Antibody Fv design against a Shewanella DUF2384 protein

The target was a DUF2384 domain-containing protein from Shewanella sp. SG41-4, possibly one domain of it. Its site combined helices and loops, with hydrophobic patches among charged residues. All structures and outcomes here, including effects on binding, were computed rather than measured.

Target sequence: MTTKDEFDALLINHDDVKKEVLALFNGRCDVALEWLKETRPQLMGVSPSSIIDTDKQRVLDLIFQIKTGDIS

Starting Fv: VH: QVQLQQPGAELVKPGTSMKLSCKASGYTFTDFYIHWVKQRPGQGLEWIGMIRVSKGSAKYNENFKSKATLTVDKSSSTAYMQFSSLTSEDSAVYYCVRQGDAEPGQVASLKYWGQGTTLTVSS VL: DIVLTQSPASLAVSLGQRATISCRASESVYLDLLNILHWYQQKPGQPPKLLIFRADLLESGIPVRFSGSGSRTDFTLTINPVEADDVATYYCHQNSKLPSTFGSGTKLEIK

Folding the sequences together gives this model.
Amino acid sequence: MTTKDEFDALLINHDDVKKEVLALFNGRCDVALEWLKETRPQLMGVSPSSIIDTDKQRVLDLIFQIKTGDIS
Amino acid sequence: QVQLQQPGAELVKPGTSMKLSCKASGYTFTDFYIHWVKQRPGQGLEWIGMIRVSKGSAKYNENFKSKATLTVDKSSSTAYMQFSSLTSEDSAVYYCVRQGDAEPGQVASLKYWGQGTTLTVSS
Amino acid sequence: DIVLTQSPASLAVSLGQRATISCRASESVYLDLLNILHWYQQKPGQPPKLLIFRADLLESGIPVRFSGSGSRTDFTLTINPVEADDVATYYCHQNSKLPSTFGSGTKLEIK
């Protein structure tokens, strides 16, 4: 499975997240996939991919905080 | 064309309060944060704070919390910074700045700068 | 607060030569796979102008003779070749942690 295939499969029902994370990483799906799969302290130690089906809004909120610099 | 319009100069006396304006045009005002930056003559840049225009909520550099209040007027697409009590230490150029674009991801950069207001506080 | 230390404070470079400006952060500015460090040029009487965002990405309309490199705590702005129009003060800037902070600046002059 290619990196692009894995990225597309992970986000098949999440076009909103797909758009936002690609914008954040300048269209680099390899970097976006890495970001989605790594655990984040801001998510209490889980990865964006692990909660995207159950709490998508937390993933979108984190992306917003990163792009705006509204991180405390 | 994104533009932030600021008055060029303001002359005020110590101990007064005043409000600096920053009128935005060329984009949807509520979609972006506005930052404020201070620069004393011949000196570096100092971040004052930022305001989330859509909510009117602000975050401040601790050094400016007692000095400055950031507000917005959505109906006029204008951001404001109000001083509480001016001293000679407040004489500087003050810039309003819009955050960088989301596409490409210019992540927390400061892209569109007003021309700055030169504030002179003189006895 | 993250302190950004620029060196040198000023430099004079002959036209056509390379200028190298360093920015060192007291803490890593690497957050969420991004180096949240930016470079600005400021000429007298003008606001700062964004040159480089995210350490190494060139802003639209900026000549390719400007480039950025580095990661985490150590960053470099390179101007090659230096032209007369490059006489200015250069600032690095981070927003990985609030408060947002700037380096103290580097004045570039032509020798």

Binder residues are marked VH or VL and numbered sequentially along each chain; unmarked residues are the target's. At the start, CDR-L1 lay against L24, F25 and W35, CDR-H3 reached A23, I66 and K67, and CDR-H1 and CDR-H2 met F64 and D70. Each candidate was made from, and compared with, the best design so far, the incumbent.

The first candidate paired VL L33Y with VL L98F. The CDR-L1 leucine had rested against F25, V31, E34 and W35, and the CDR-L3 leucine against I71. The pair was predicted to destabilize the complex severely. No reliable binding arrangement emerged; either ring may have been too bulky.

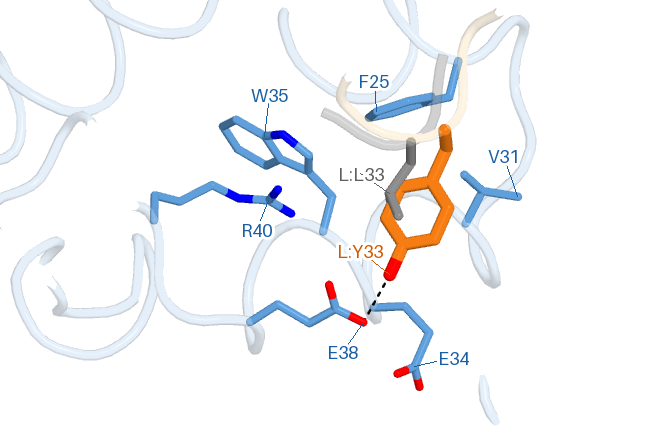
VL L33Y beside F25, V31, E34, W35, E38 and R40, with the old side chain gray, the new one orange and target residues blue. In every panel, a dashed line is a polar contact in that particular model; the discussion ignores those that don't recur across predictions.

VH Q99D changed a CDR-H3 residue that grazed K67 and T68, while VL L98S replaced the leucine against I71. Together they were predicted to be neutral and were dropped. The aspartate brushed T68, the serine made no lasting contact, and VL N95 lost its hydrogen bond to the G69 backbone, suggesting that this edge contributed little.

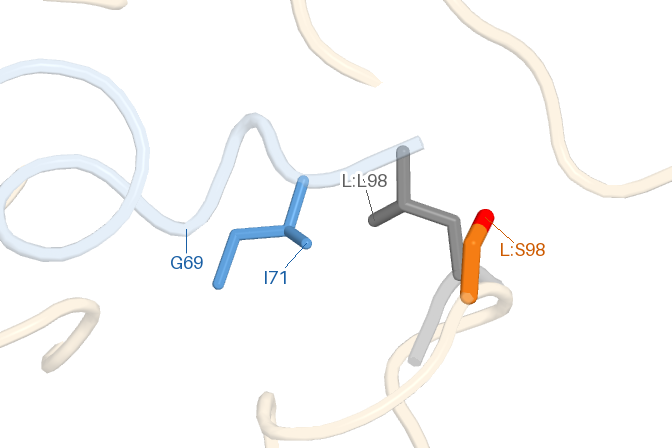
VL L98S with G69 and I71.

VH E103D shortened a CDR-H3 glutamate that had skimmed K19 and A23. It came out ahead in the prediction and became the incumbent. The aspartate settled against A23 and the VH A102 backbone bonded to K67, although hydrogen bonds from VL R54 to N26 and VL N95 to G69 disappeared. The shorter acid probably seated the loop better.

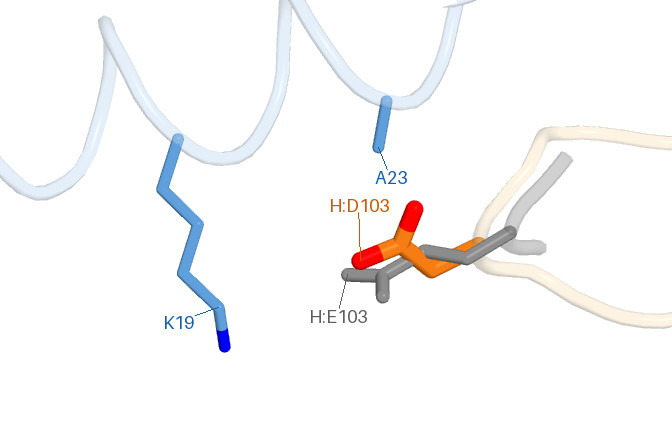
VH E103D with K19 and A23.

Next door, VH A102S added a hydroxyl to the residue whose backbone bonded to K67. The modelled interaction got stronger, and the edit was kept. Serine made the same bond, so the contacts did not explain the gain.

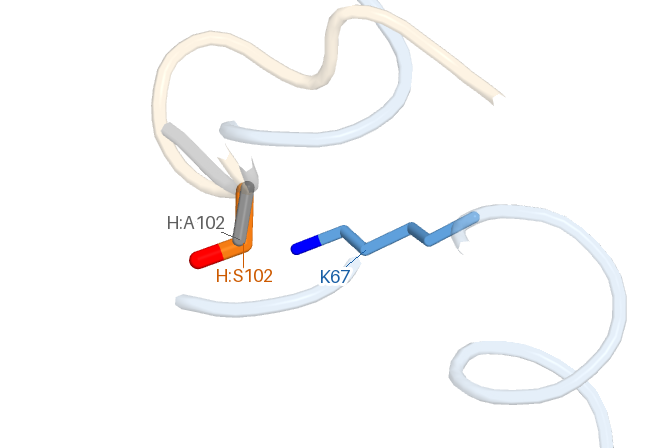
VH A102S with K67.

VH Q99L and VH Q106T replaced CDR-H3 glutamines, the former just touching T68 and the latter without a regular partner. This candidate fell far behind in the prediction. Leucine packed on T68 and threonine stayed unengaged, but VH S102 lost its bond to K67 and VH D103 its packing on A23, suggesting a shifted loop.

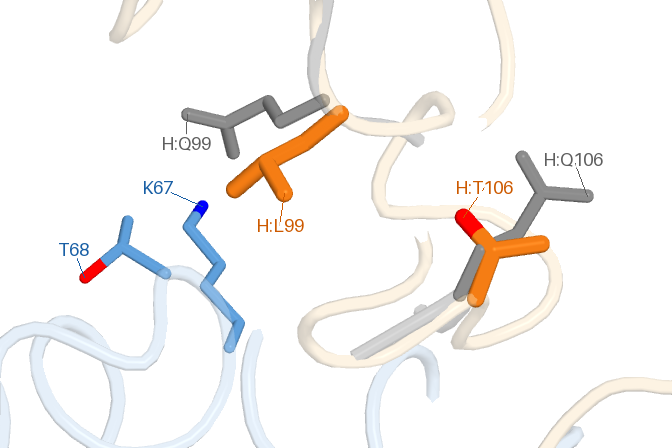
VH Q99L and VH Q106T with K67 and T68.

VL L34F altered the CDR-L1 leucine lying on L24 and F25, alongside VL L98W, where leucine now only brushed G69 and I71. The pair was expected to reduce affinity sharply and gave no dependable docking. Crowding was plausible at either position.

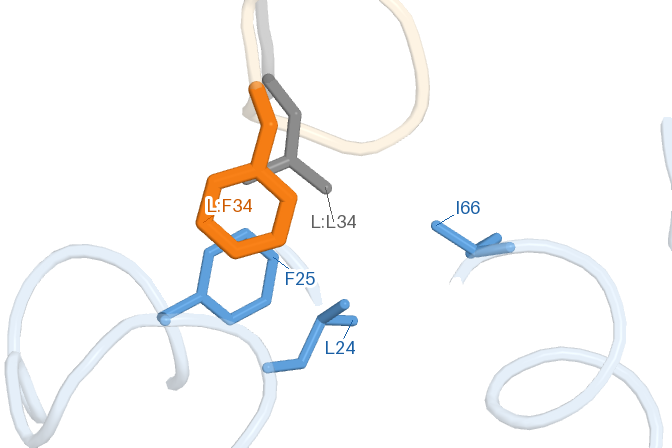
VL L34F laid onto the incumbent's pose, with L24, F25 and I66.

VL L34A trimmed that same CDR-L1 leucine, while VL N95D charged a CDR-L3 residue lightly touching T68 and G69. They were predicted to be strongly deleterious, leaving the complex poorly defined. Lost hydrophobic packing or an ill-placed charge could have been responsible.

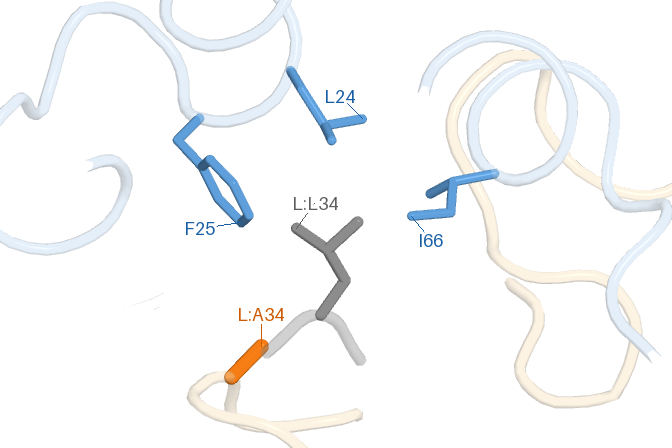
VL L34A with L24, F25 and I66.

VH Q106T was then tried alone, on the glutamine without a regular partner. The modelled interaction got weaker. Threonine grazed K67, whose backbone bond moved from VH A108 to VH V107, and VL N95 regained G69. The branched side chain may have nudged the loop out of register. The larger loss in the earlier pair suggested that VH Q99L had added harm.

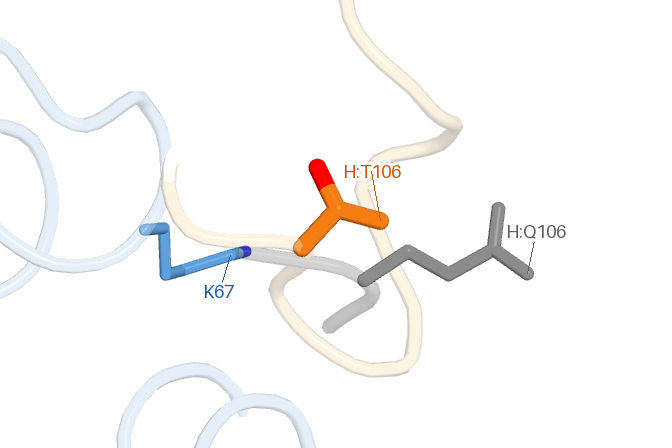
VH Q106T with K67.

VH P104R replaced a CDR-H3 proline at the fringe of A23 and N26. It was predicted to destabilize the complex. The new residue's backbone bonded to N26 and VH Q99 engaged T68, but VH S102 traded its K67 bond for packing, and VH D103 and VH G105 lost their hold on A23. Proline's rigidity had probably supported that turn.

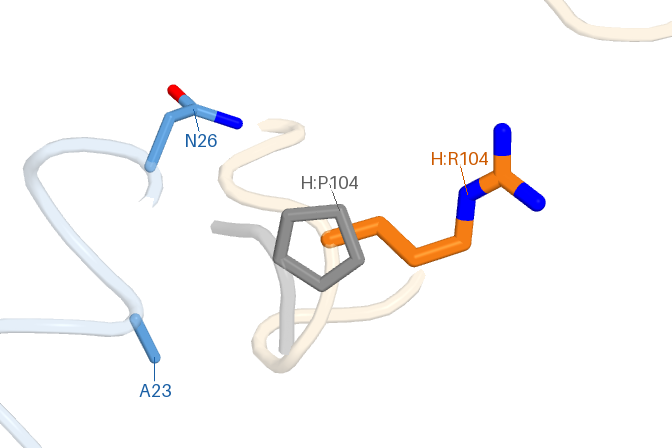
VH P104R with A23 and N26.

VL D32K came with VL L34T, both in CDR-L1. The aspartate had formed a salt bridge with R40, hydrogen-bonded to W35 and Q42, and packed on I66; the leucine had covered L24 and F25. The prediction put this candidate far behind, with no trustworthy placement. Lysine could have repelled R40, and threonine offered less hydrophobic surface.

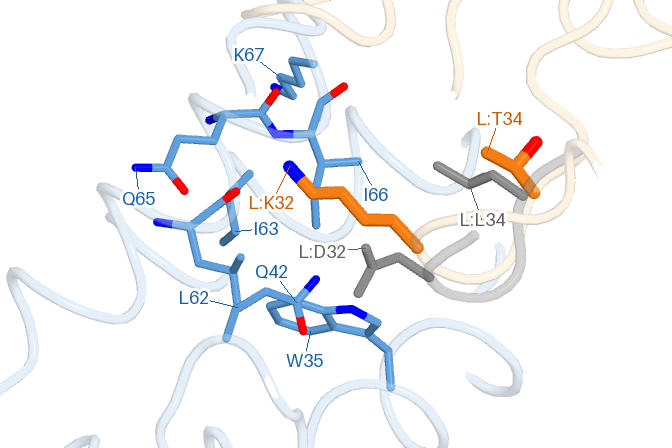
VL D32K and VL L34T laid onto the incumbent's pose, with W35, Q42, L62, I63, Q65, I66 and K67.

VH Y33L changed the CDR-H1 tyrosine that packed on F64, T68 and D70 and hydrogen-bonded to D70. With it came VH S102K, at the backbone link to K67. Predicted affinity was essentially unchanged, so the incumbent stayed. Leucine kept the packing without the hydrogen bond, while lysine kept the backbone link and leaned on K67. Gains, including a VH R52 salt bridge to D70, may have offset contacts lost between VL and L24 and F25.

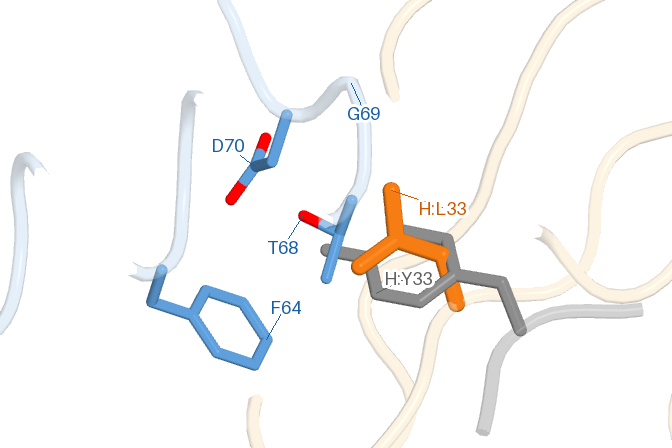
VH Y33L with F64, T68, G69 and D70.

VL V29L enlarged a CDR-L1 residue with no consistent target contact. It came out level in the prediction and was not kept. Leucine likewise stayed clear of the target.

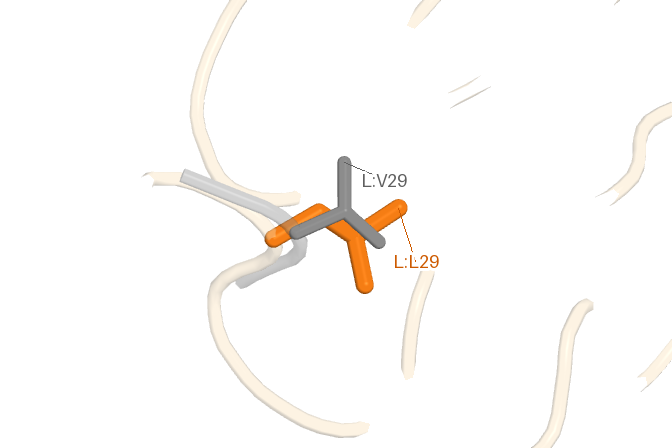
VL V29L, with no target residue close enough to draw.

VH P104V, at the proline near A23 and N26, accompanied VL S96I, where CDR-L3 brushed I71. The modelled interaction got much weaker, and its geometry became uncertain. Losing proline may again have loosened the turn, though the isoleucine could also have been at fault.

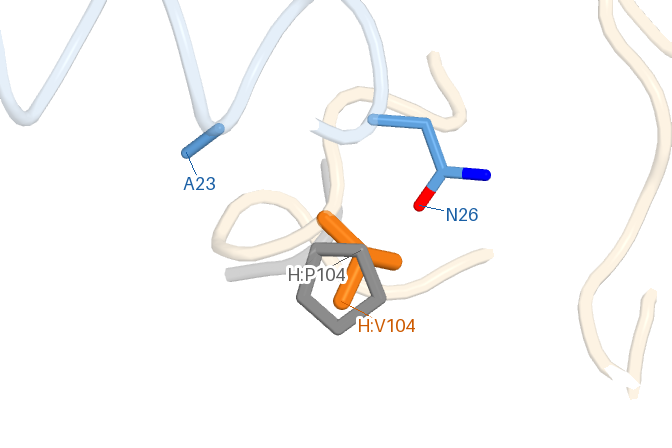
VH P104V with A23 and N26.

VH A58T changed a CDR-H2 alanine that did not engage the target. It was predicted to be neutral and was set aside. Threonine found no partner either.

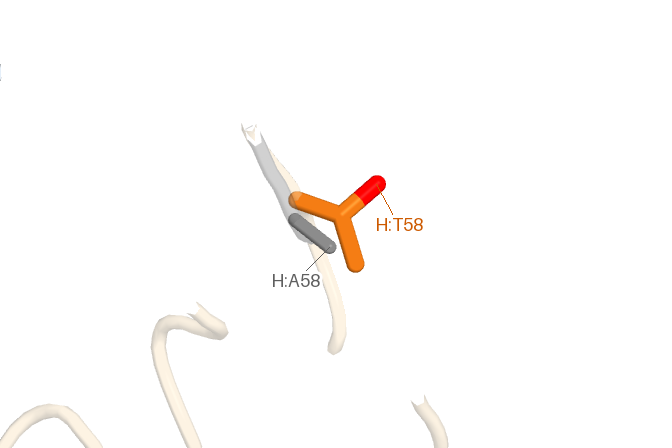
VH A58T, with no target residue close enough to draw.

VH K59F and VL D32F replaced charged residues with rings. The CDR-H2 lysine had packed and paired with D70 and bonded to the I71 backbone; the aspartate had engaged W35, R40, Q42 and I66. A steep fall in affinity was expected, and no credible complex was found. Phenylalanine could sustain neither salt bridge, though the two losses could not be separated.

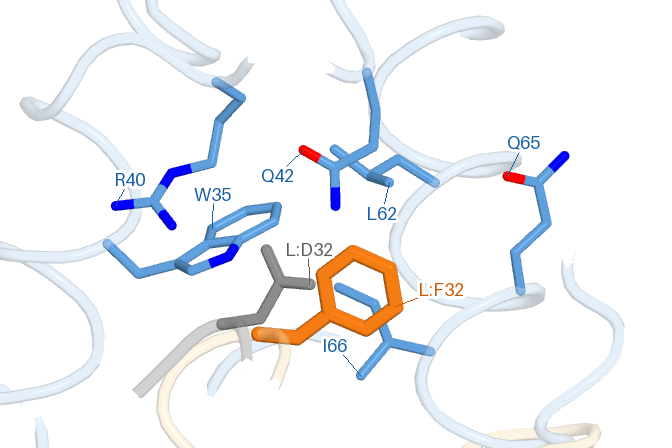
VL D32F laid onto the incumbent's pose, with W35, R40, Q42, L62, Q65 and I66.

VH Y33E put an acid in place of the tyrosine against F64, T68 and D70. This single edit was predicted to be severely deleterious, with no settled binding mode. Glutamate probably repelled D70 and gave up the hydrophobic packing that leucine had retained.

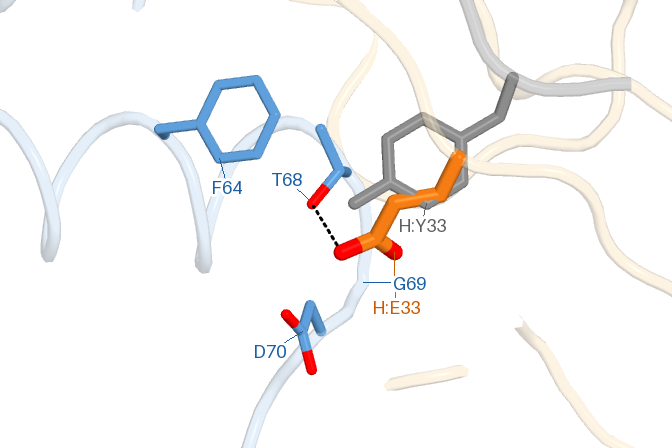
VH Y33E with F64, T68, G69 and D70.

VL L57I altered a CDR-L2 leucine grazing N26, and VL L98S the leucine near G69 and I71. The candidate came out behind in the prediction. Neither replacement held a contact. VL L98S had earlier been part of a neutral pair, which pointed tentatively to VL L57I.

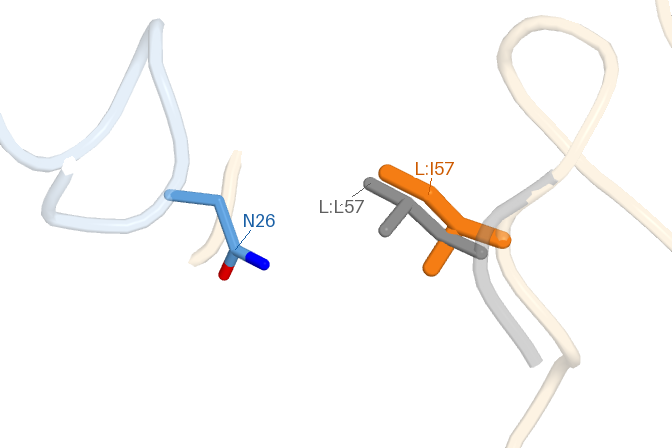
VL L57I with N26.

VH A58T, away from the target, returned with VL R54K, whose CDR-L2 arginine hydrogen-bonded to the L24 backbone. The pair was expected to enhance affinity and became the incumbent. Lysine kept the L24 bond and restored one to N26, while threonine remained unengaged. Since VH A58T alone had been neutral, the shorter lysine probably supplied the gain.

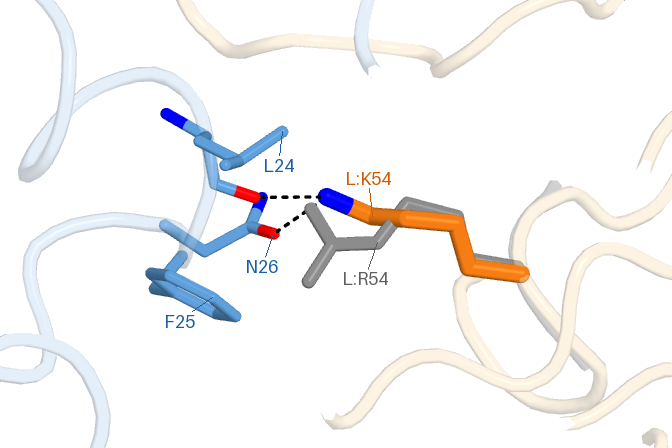
VL R54K with L24, F25 and N26.

That candidate was the best overall, carrying VH A58T, VH A102S, VH E103D and VL R54K. It came out far ahead of the start in the prediction, with a confidently modelled interface.

Final Fv: VH: QVQLQQPGAELVKPGTSMKLSCKASGYTFTDFYIHWVKQRPGQGLEWIGMIRVSKGSTKYNENFKSKATLTVDKSSSTAYMQFSSLTSEDSAVYYCVRQGDSDPGQVASLKYWGQGTTLTVSS VL: DIVLTQSPASLAVSLGQRATISCRASESVYLDLLNILHWYQQKPGQPPKLLIFKADLLESGIPVRFSGSGSRTDFTLTINPVEADDVATYYCHQNSKLPSTFGSGTKLEIK

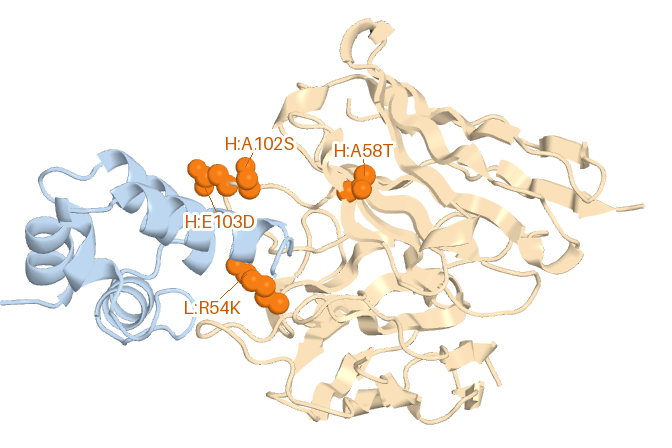
The final complex, with the target pale blue, the binder pale orange and side chains changed from the start as orange spheres.

The predictions favored an acid at VL 32 facing R40, lysine at VH 59 facing D70, and leucines at VL 33 and VL 34 on the patch around L24, F25 and W35, although these positions were only tested in paired edits. VH 33 suited a side chain able to pack on F64 and T68, such as tyrosine or perhaps leucine. Lysine at VL 54 served the L24 backbone and N26.

In CDR-H3, the predictions favored VH S102, VH D103, VH P104 and VH Q106, in a loop that held backbone bonds to A23 and K67 and set VH V107 against I66. They argued against an acid at VH 33 and against trading those loop contacts for new ones. Less certainly, they disfavored removing either salt bridge or placing aromatic rings at VL 32 to 34 or VL 98.